The target was the bacterial protein-export chaperone SecB.

Target sequence: MEKAVFSFCNYYFTKAKIEFLEQPENDYRVNFIPKGEFCKEDSMFKLNLGVIVSSHKDDLETNIIEIECYAEFKFSEKKNLCDIPDFFFPNSIAIIFPYIRAFISTLSLQANRCPIILPTMNLTSLQEELKNNTIEK

Starting minibinder sequence: GPDFDYDDEDWEDEMAKQIVRNYLRWSGEENGNEDLMDLDLDSMSLEELIDVAEEYGLEDDPQAFLDQFYEFVKNN

In silico complex, binder last:
């Protein structure tokens, strides 16, 4: 069996902030803020994915959930940053998405509020942002 | 507990499809495979996408990525 191009190794959250409004939210938006750090000596890619859930009402934006997640991926072959295949960027986010979705739902539910459930999204739209915000160590 | 853990199985299927599509598109572009690049991958089911991967001899990597996606508990 051939070794995968990369393997998901680990994840953890470093930030979880909730600030629900007293009034129920009318509408909310989700914003992803991906960043990357690639260490070529050990072929490790560290994804930092910030997620902000905002309440939007009459052009006023208020952040109600802010989280920060890290995920570690290892490439099977030595690579420079420019050698990372383009599919890795959206797929790394896709692989960690279930954990993010579950974490946010848990936070809202534990606060005895209606659960906030992240919708399915086209994570390919985040590819360029992650690439552009990835540095090589 | 609440139903949030299993209330939208469509999201899992849609994310799995994105994983396979992203790989197939990259492979088509990387290898100059015009037939693969011309396929309407967005309209395909997950099973159809996997069948395409098998047709082109590309099935090992997408399967490994899907395994990682579905094994989220083991990868804590």
């Amino acid at each position: 069996m051939e070794k995968a191009v990369f393997s998901f190794c680990n994840y953890y959250f470093t930030k979880a902030k909730i600030e629900f409004l007293e009034q129920p939210e009318n509408d909310y938006r989700v914003n992803f803020i991906p960043k990357g750090e690639f260490c070529k000596e050990d072929s490790m890619f560290k994804l930092n994915l910030g997620v902000i859930v905002s309440s939007h009402k009459d052009d006023l934006e208020t952040n109600i959930i802010e989280i920060e997640c890290y995920a570690e991926f290892k490439f099977s072959e030595k690579k420079n940053l420019c050698d990372i295949p383009d599919f890795f960027f959206p797929n790394s986010i896709a692989i960690i998405f279930p954990y993010i979705r579950a974490f946010i739902s848990t936070l809202s539910l534990q606060a005895n509020r209606c659960p906030i459930i992240l919708p399915t999204m086209n994570l390919t739209s985040l590819q360029e942002e992650l690439k552009n915000n990835t540095i090589e160590k | 507990g609440p139903d949030f853990d299993y209330d939208d199985e469509d999201w899992e299927d849609e994310m799995a499809k994105q994983i396979v599509r992203n790989y197939l598109r990259w492979s088509g572009e990387e290898n100059g495979n015009e037939d693969l690049m011309d396929l309407d991958l967005d309209s395909m089911s997950l099973e159809e996408l996997i069948d395409v991967a098998e047709e082109y001899g590309l099935e090992d990597d997408p399967q490994a990525f899907l395994d990682q996606f579905y094994e989220f508990v083991k990868n804590n």

All structures and outcomes here were predicted computationally, and none was tested by experiment.

## Mutant 1: position 64

Aspartate in place of the binder's Ala64 was predicted to boost binding. Alanine had only grazed target Ala4, and aspartate only grazed target Phe6, so the contacts did not explain the gain. This mutant became the parent, the design on which further edits were made.

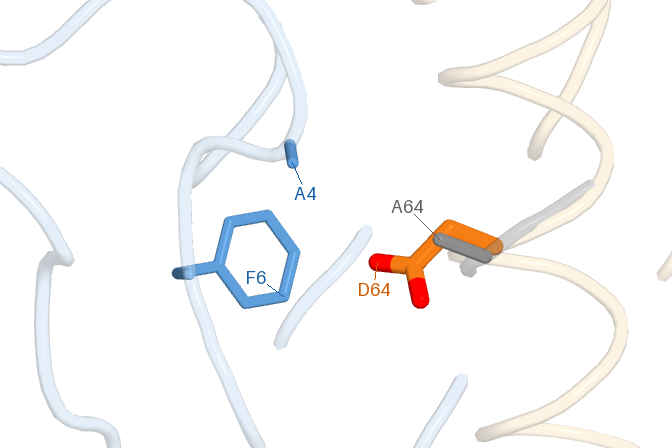
Aspartate (orange) in place of binder Ala64 (gray), with target Ala4 and Phe6 (blue). In every panel, a dashed line is a polar contact in that particular model; the discussion ignores those that don't recur across predictions.

## Mutant 2: position 8

Leucine in place of Asp8, in a binder loop, left predicted binding about the same. Aspartate's salt bridge to target Arg101 disappeared and leucine found no lasting partner, which suggested that the bridge was dispensable. The parent was kept.

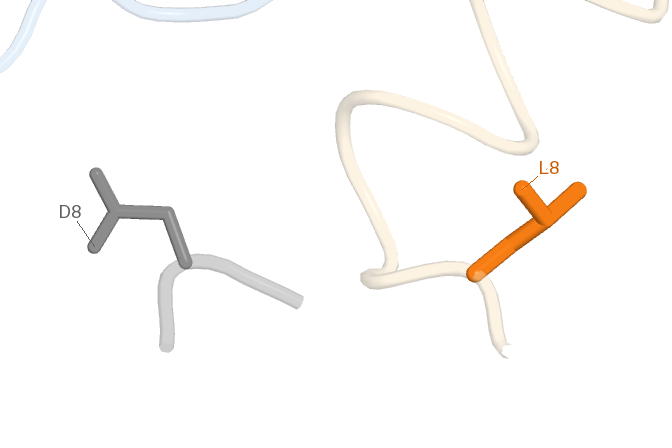
Leucine in place of binder Asp8, with the parent overlaid on the new pose.

## Mutant 3: position 11

With glutamate in place of Trp11, in helix 1, the binder was far less likely to bind, by the model. Tryptophan had rested against target Phe97, Pro98 and Arg101, whereas glutamate formed a salt bridge with Arg101 and touched Thr120. A charge pair apparently could not replace the broad ring, and the edit was dropped.

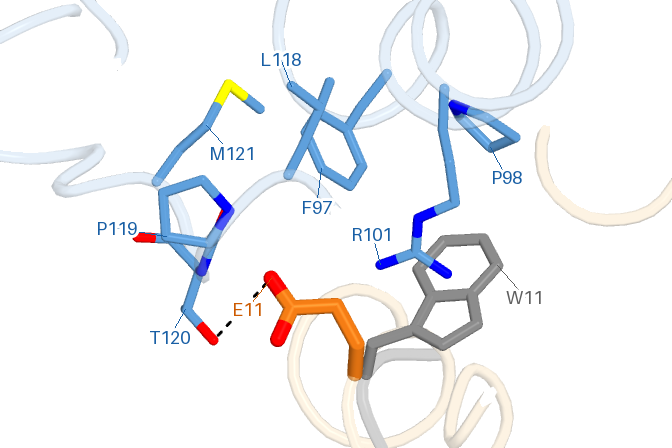
Glutamate in place of binder Trp11, with target Phe97, Pro98, Arg101 and Thr120.

## Mutant 4: position 15

Leucine in place of the binder's Met15 was predicted to boost binding and was carried forward. This helix 1 position kept its contacts with target Phe97 and Leu123 but gave up Ala94 and Thr120, while binder Asn22 gained packing against target Thr124. The less flexible leucine may have fitted the nonpolar patch at a lower entropic cost.

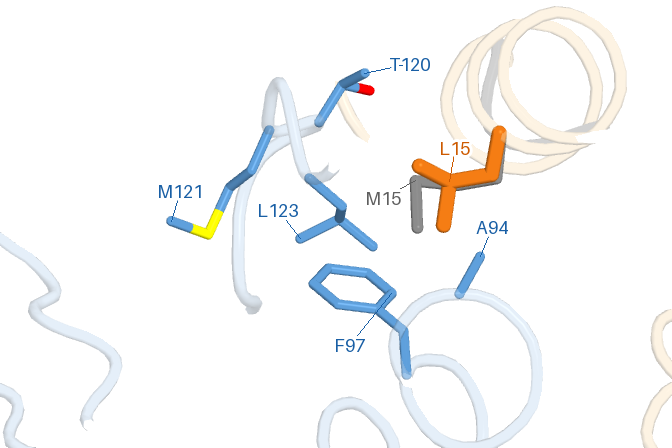
Leucine in place of binder Met15, with target Ala94, Phe97, Thr120 and Leu123.

## Mutant 5: position 76

Glutamine in place of Asn76, at the binder's C-terminus, made no appreciable difference to predicted binding. Neither amide held steady contact with the target, and the parent stood.

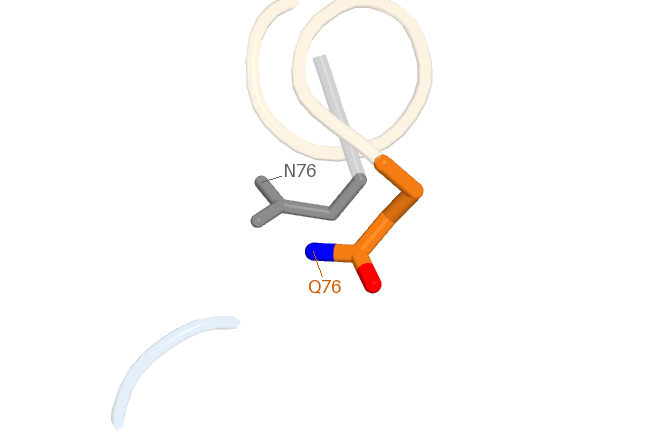
Glutamine in place of binder Asn76.

## Mutant 6: positions 12, 72 and 76

Aspartate in place of Glu12, valine in place of Phe72 and methionine in place of Asn76 together made the binder more likely to bind, by the model. In helix 4, valine kept target Pro98 and Tyr99 and exchanged Ala102 for Phe8. Methionine brought the previously idle terminus onto target Pro98 and Ala102. Position 12 stayed out of contact, and binder Asp8 lost its salt bridge. Wider nonpolar coverage was a plausible cause, though no edit was isolated. All three passed into the new parent.

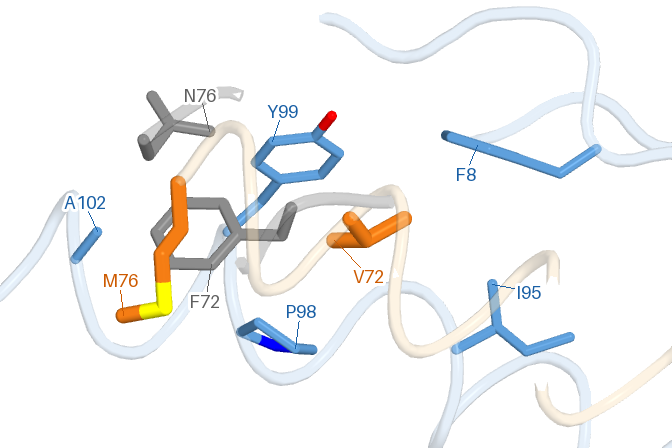
Valine and methionine in place of binder Phe72 and Asn76, with target Phe8, Pro98, Tyr99 and Ala102.

## Mutant 7: position 11

Phenylalanine in place of the binder's Trp11 was predicted to diminish binding. The smaller ring still met target Phe97, Pro98 and Arg101 and added Pro119 and Thr120, but binder Gln18, Asn22 and Phe69 each lost some packing. Tryptophan's bulk may have seated the whole interface better, and it stayed in the parent.

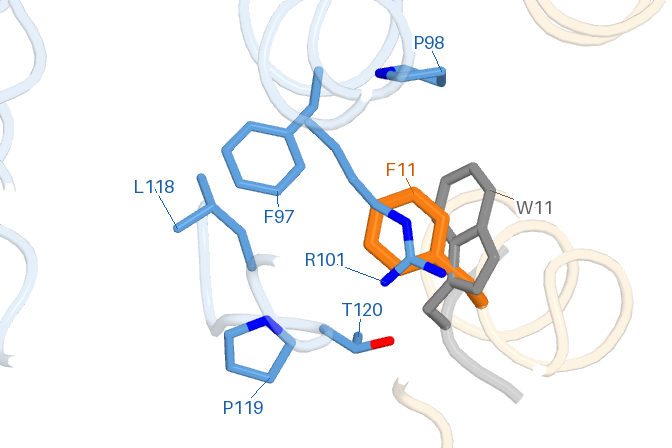
Phenylalanine in place of binder Trp11, with target Phe97, Pro98, Arg101, Pro119 and Thr120.

## Mutant 8: position 68

With serine in place of Gln68, in the binder's helix 4, the model made binding less likely. Glutamine had hydrogen-bonded to the backbone of target strand residues Phe6 and Phe8. Serine, presumably too short to span that gap, lay against target Ile95 instead and was not retained.

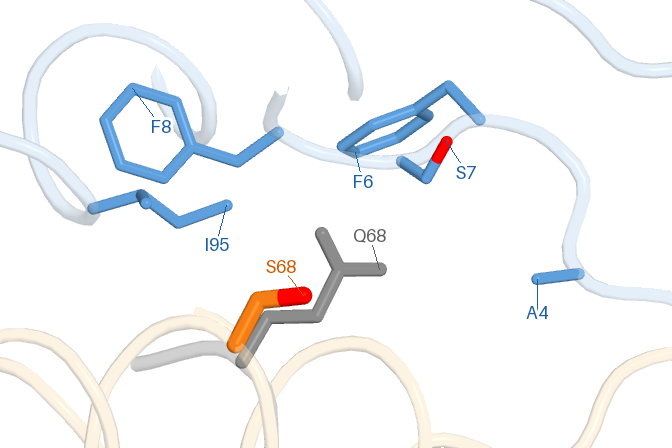
Serine in place of binder Gln68, with target Phe6, Ser7, Phe8 and Ile95.

## Mutant 9: position 64

Threonine in place of Asp64 left the binder about as likely to bind, by the model. Both threonine and this parent's aspartate leaned on target Ala4, so the earlier gain here probably did not depend on a negative charge. Aspartate was kept.

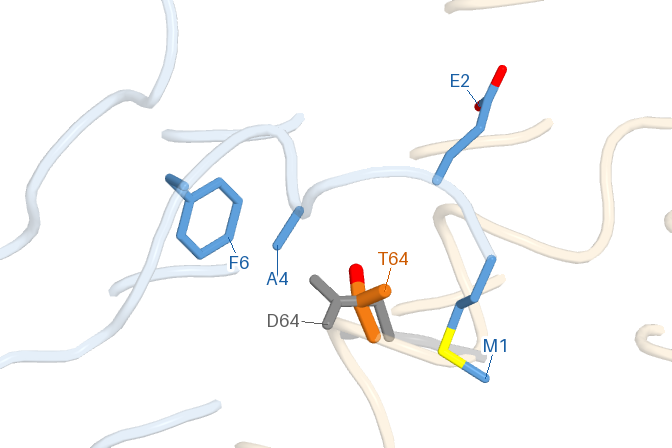
Threonine in place of binder Asp64, with target Ala4 and Phe6.

## Mutant 10: positions 19, 60 and 69

Serine in place of the binder's Ile19, methionine in place of Asp60 and valine in place of Phe69 were predicted to diminish binding greatly. Serine kept a backbone hydrogen bond to target Asn91 but lost the packing against Asn91 and Ala94. Valine no longer reached target Ala94, Ile95 or Pro98, and methionine merely brushed the surface. The binder shifted, and its Trp11 left its usual patch. Shrinking two hydrophobic side chains may have hollowed out the interface, and the parent was retained.

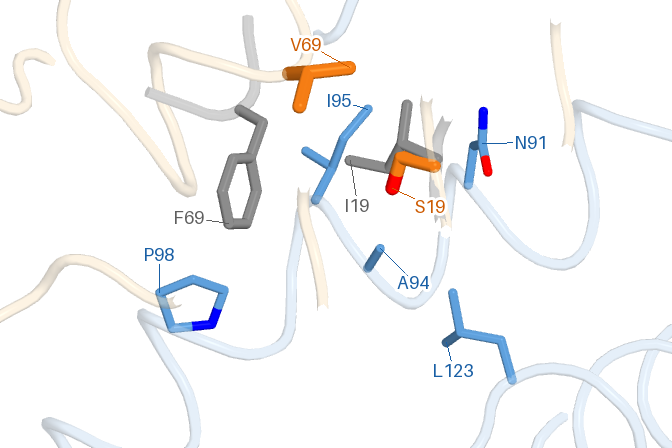
Serine and valine in place of binder Ile19 and Phe69, with target Asn91, Ala94, Ile95 and Pro98.

## Mutant 11: positions 23, 72 and 76

A binder with phenylalanine in place of Tyr23, phenylalanine in place of Val72 and asparagine in place of Met76 was far less likely to bind, by the model. Position 23 still met target Phe87, but position 72 lost target Pro98 and the terminus let go. Binder Trp11 also lost target Phe97 and Arg101. Thinner coverage around Pro98 may have contributed, although the missing tyrosine hydroxyl could not be excluded. None of the edits was kept.

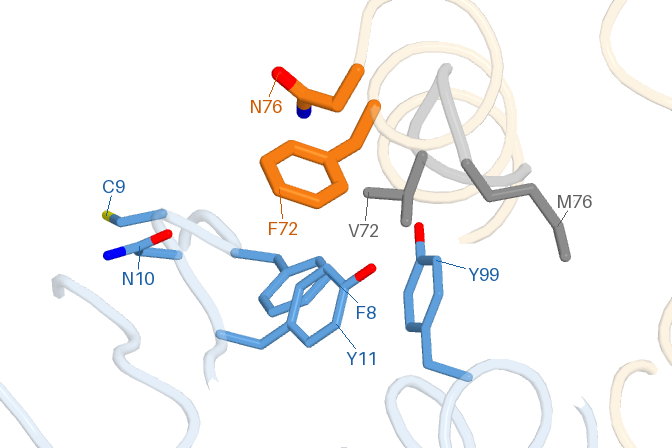
Phenylalanine and asparagine in place of binder Val72 and Met76, with target Phe8 and Tyr99 and the parent overlaid on the new pose.

## Mutant 12: positions 14, 19 and 72

Serine in place of the binder's Glu14, histidine in place of Ile19 and lysine in place of Val72 sharply diminished predicted binding. The original residues had touched target Thr120, the Asn91 and Ala94 patch, and the Phe8, Pro98 and Tyr99 patch, respectively. The mutant could not be placed reliably, leaving its contacts unknown, and was discarded. Polar or charged groups perhaps suited the two hydrophobic positions poorly.

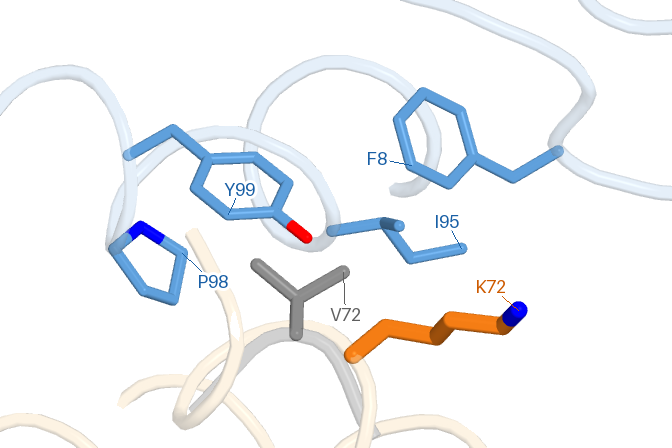
Lysine in place of binder Val72, overlaid on the parent's pose, with target Phe8, Ile95, Pro98 and Tyr99.

## Mutant 13: positions 15, 64 and 69

Tyrosine in place of Leu15, proline in place of Asp64 and tyrosine in place of Phe69 made the binder much less likely to bind, by the model. Its Tyr15 added contact with target Thr120 and a hydrogen bond to the Met121 backbone. Its Tyr69, however, kept only target Pro98, and its Pro64 lost touch with the target. The tyrosines may have crowded nonpolar sites, or proline may have strained helix 4. The parent stood.

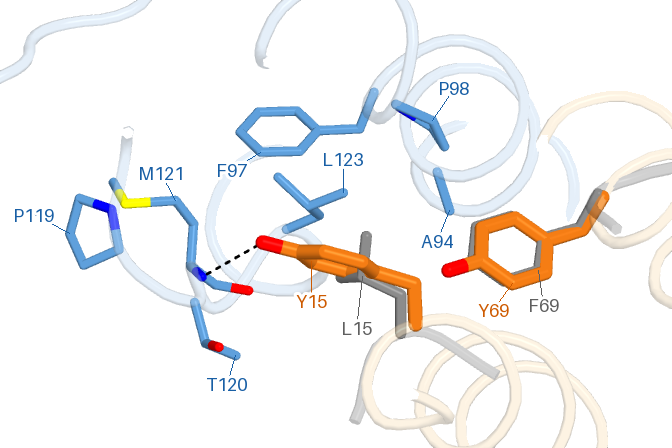
Tyrosines in place of binder Leu15 and Phe69, with target Ala94, Phe97, Pro98, Met121 and Leu123.

## Mutant 14: positions 14, 23 and 65

Methionine in place of the binder's Glu14, phenylalanine in place of Tyr23 and tyrosine in place of Phe65 were predicted to diminish binding. Methionine added target Met121, phenylalanine kept Phe87, and tyrosine hydrogen-bonded to the Val5 backbone. Yet binder Trp11, Asn22 and Phe69 lost target Pro98, Phe87 and Ala94, respectively. Those losses possibly outweighed the gains, though no single edit could be blamed. The mutant was set aside.

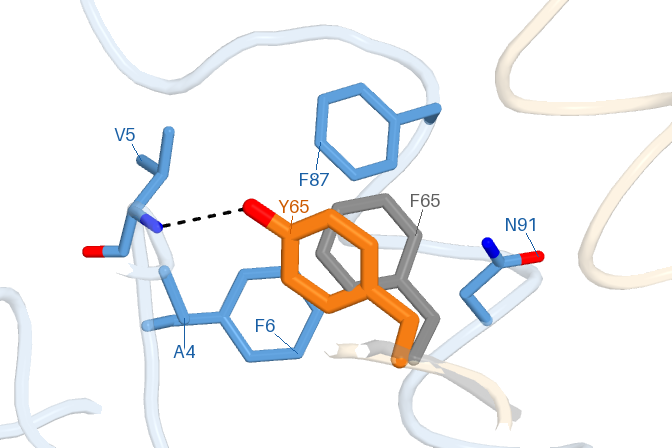
Tyrosine in place of binder Phe65, with target Ala4, Val5, Phe6 and Phe87.

## Mutant 15: position 22

Tyrosine in place of Asn22, in the binder's helix 1, was predicted to diminish binding severely. Asparagine had nestled against target Phe87, Pro90 and Thr124 while hydrogen-bonding to Asn91 and Thr124. No dependable arrangement emerged for the mutant, probably because a bulky ring could neither fit there nor reproduce those bonds. Asparagine stayed.

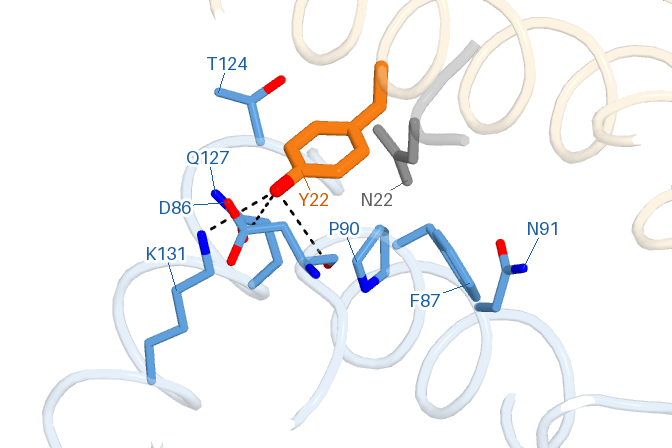
Tyrosine in place of binder Asn22, with target Phe87, Pro90, Asn91 and Thr124.

## Mutant 16: positions 22, 23 and 72

With serine in place of Asn22, lysine in place of Tyr23 and arginine in place of Val72, the binder was far less likely to bind, by the model. Its placement was too uncertain to assign new contacts. Serine may have fallen short of target Asn91 and Thr124, and the charged side chains may have been ill suited to the surfaces at target Phe87 and Pro98. The parent was kept.

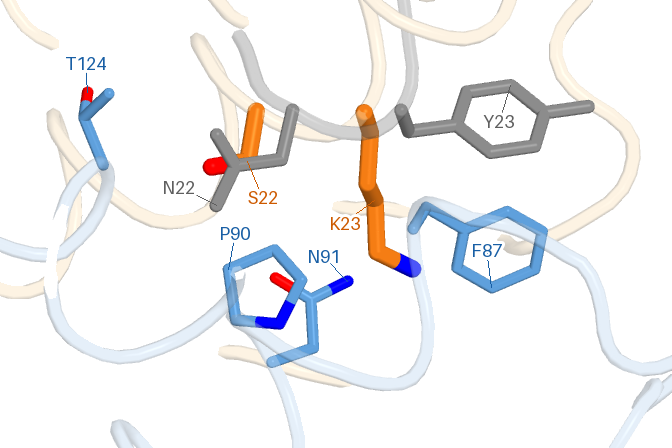
Serine and lysine in place of binder Asn22 and Tyr23, with target Phe87, Pro90, Asn91 and Thr124.

## What the predictions favored

The best design was mutant 6, which was far more likely to bind than the starting binder, by the model. It differed from the start by Asp12, Leu15, Asp64, Val72 and Met76.

Final sequence: GPDFDYDDEDWDDELAKQIVRNYLRWSGEENGNEDLMDLDLDSMSLEELIDVAEEYGLEDDPQDFLDQFYEVVKNM

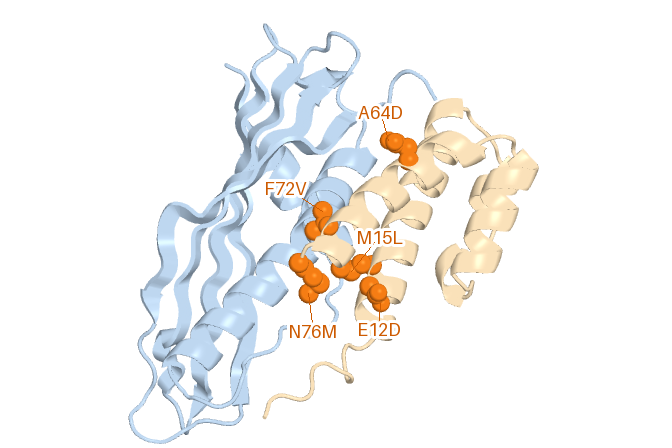
The final complex, with the target pale blue, the binder pale orange and the side chains that differ from the start as orange spheres.

The predictions favored hydrophobic coverage of the SecB helix from Ala94 to Ala102. The binder supplied it with tryptophan at 11, leucine at 15 and isoleucine at 19 from helix 1, and with phenylalanine at 69, valine at 72 and methionine at 76 from helix 4 and the terminus. Its aromatic Tyr23, Trp26 and Phe65 gathered around target Phe87. Among these side chains, only those at 11 and 15 were supported by single edits, and Trp26 was never varied.

Two binder amides appeared to anchor this packing: Asn22, bonded to target Asn91 and Thr124, and Gln68, long enough to reach the target's strand backbone. Binder Gln18 also bonded to target backbone but went untested. At binder position 64, aspartate and threonine served about equally.

The predictions disfavored shrinking binder Trp11 or Gln68 and putting a large ring at 22. They also disfavored combinations that trimmed or added polarity to positions 19 and 69, or that put a positive charge at 72. New salt bridges and hydrogen bonds did not rescue predicted binding when the central packing was lost.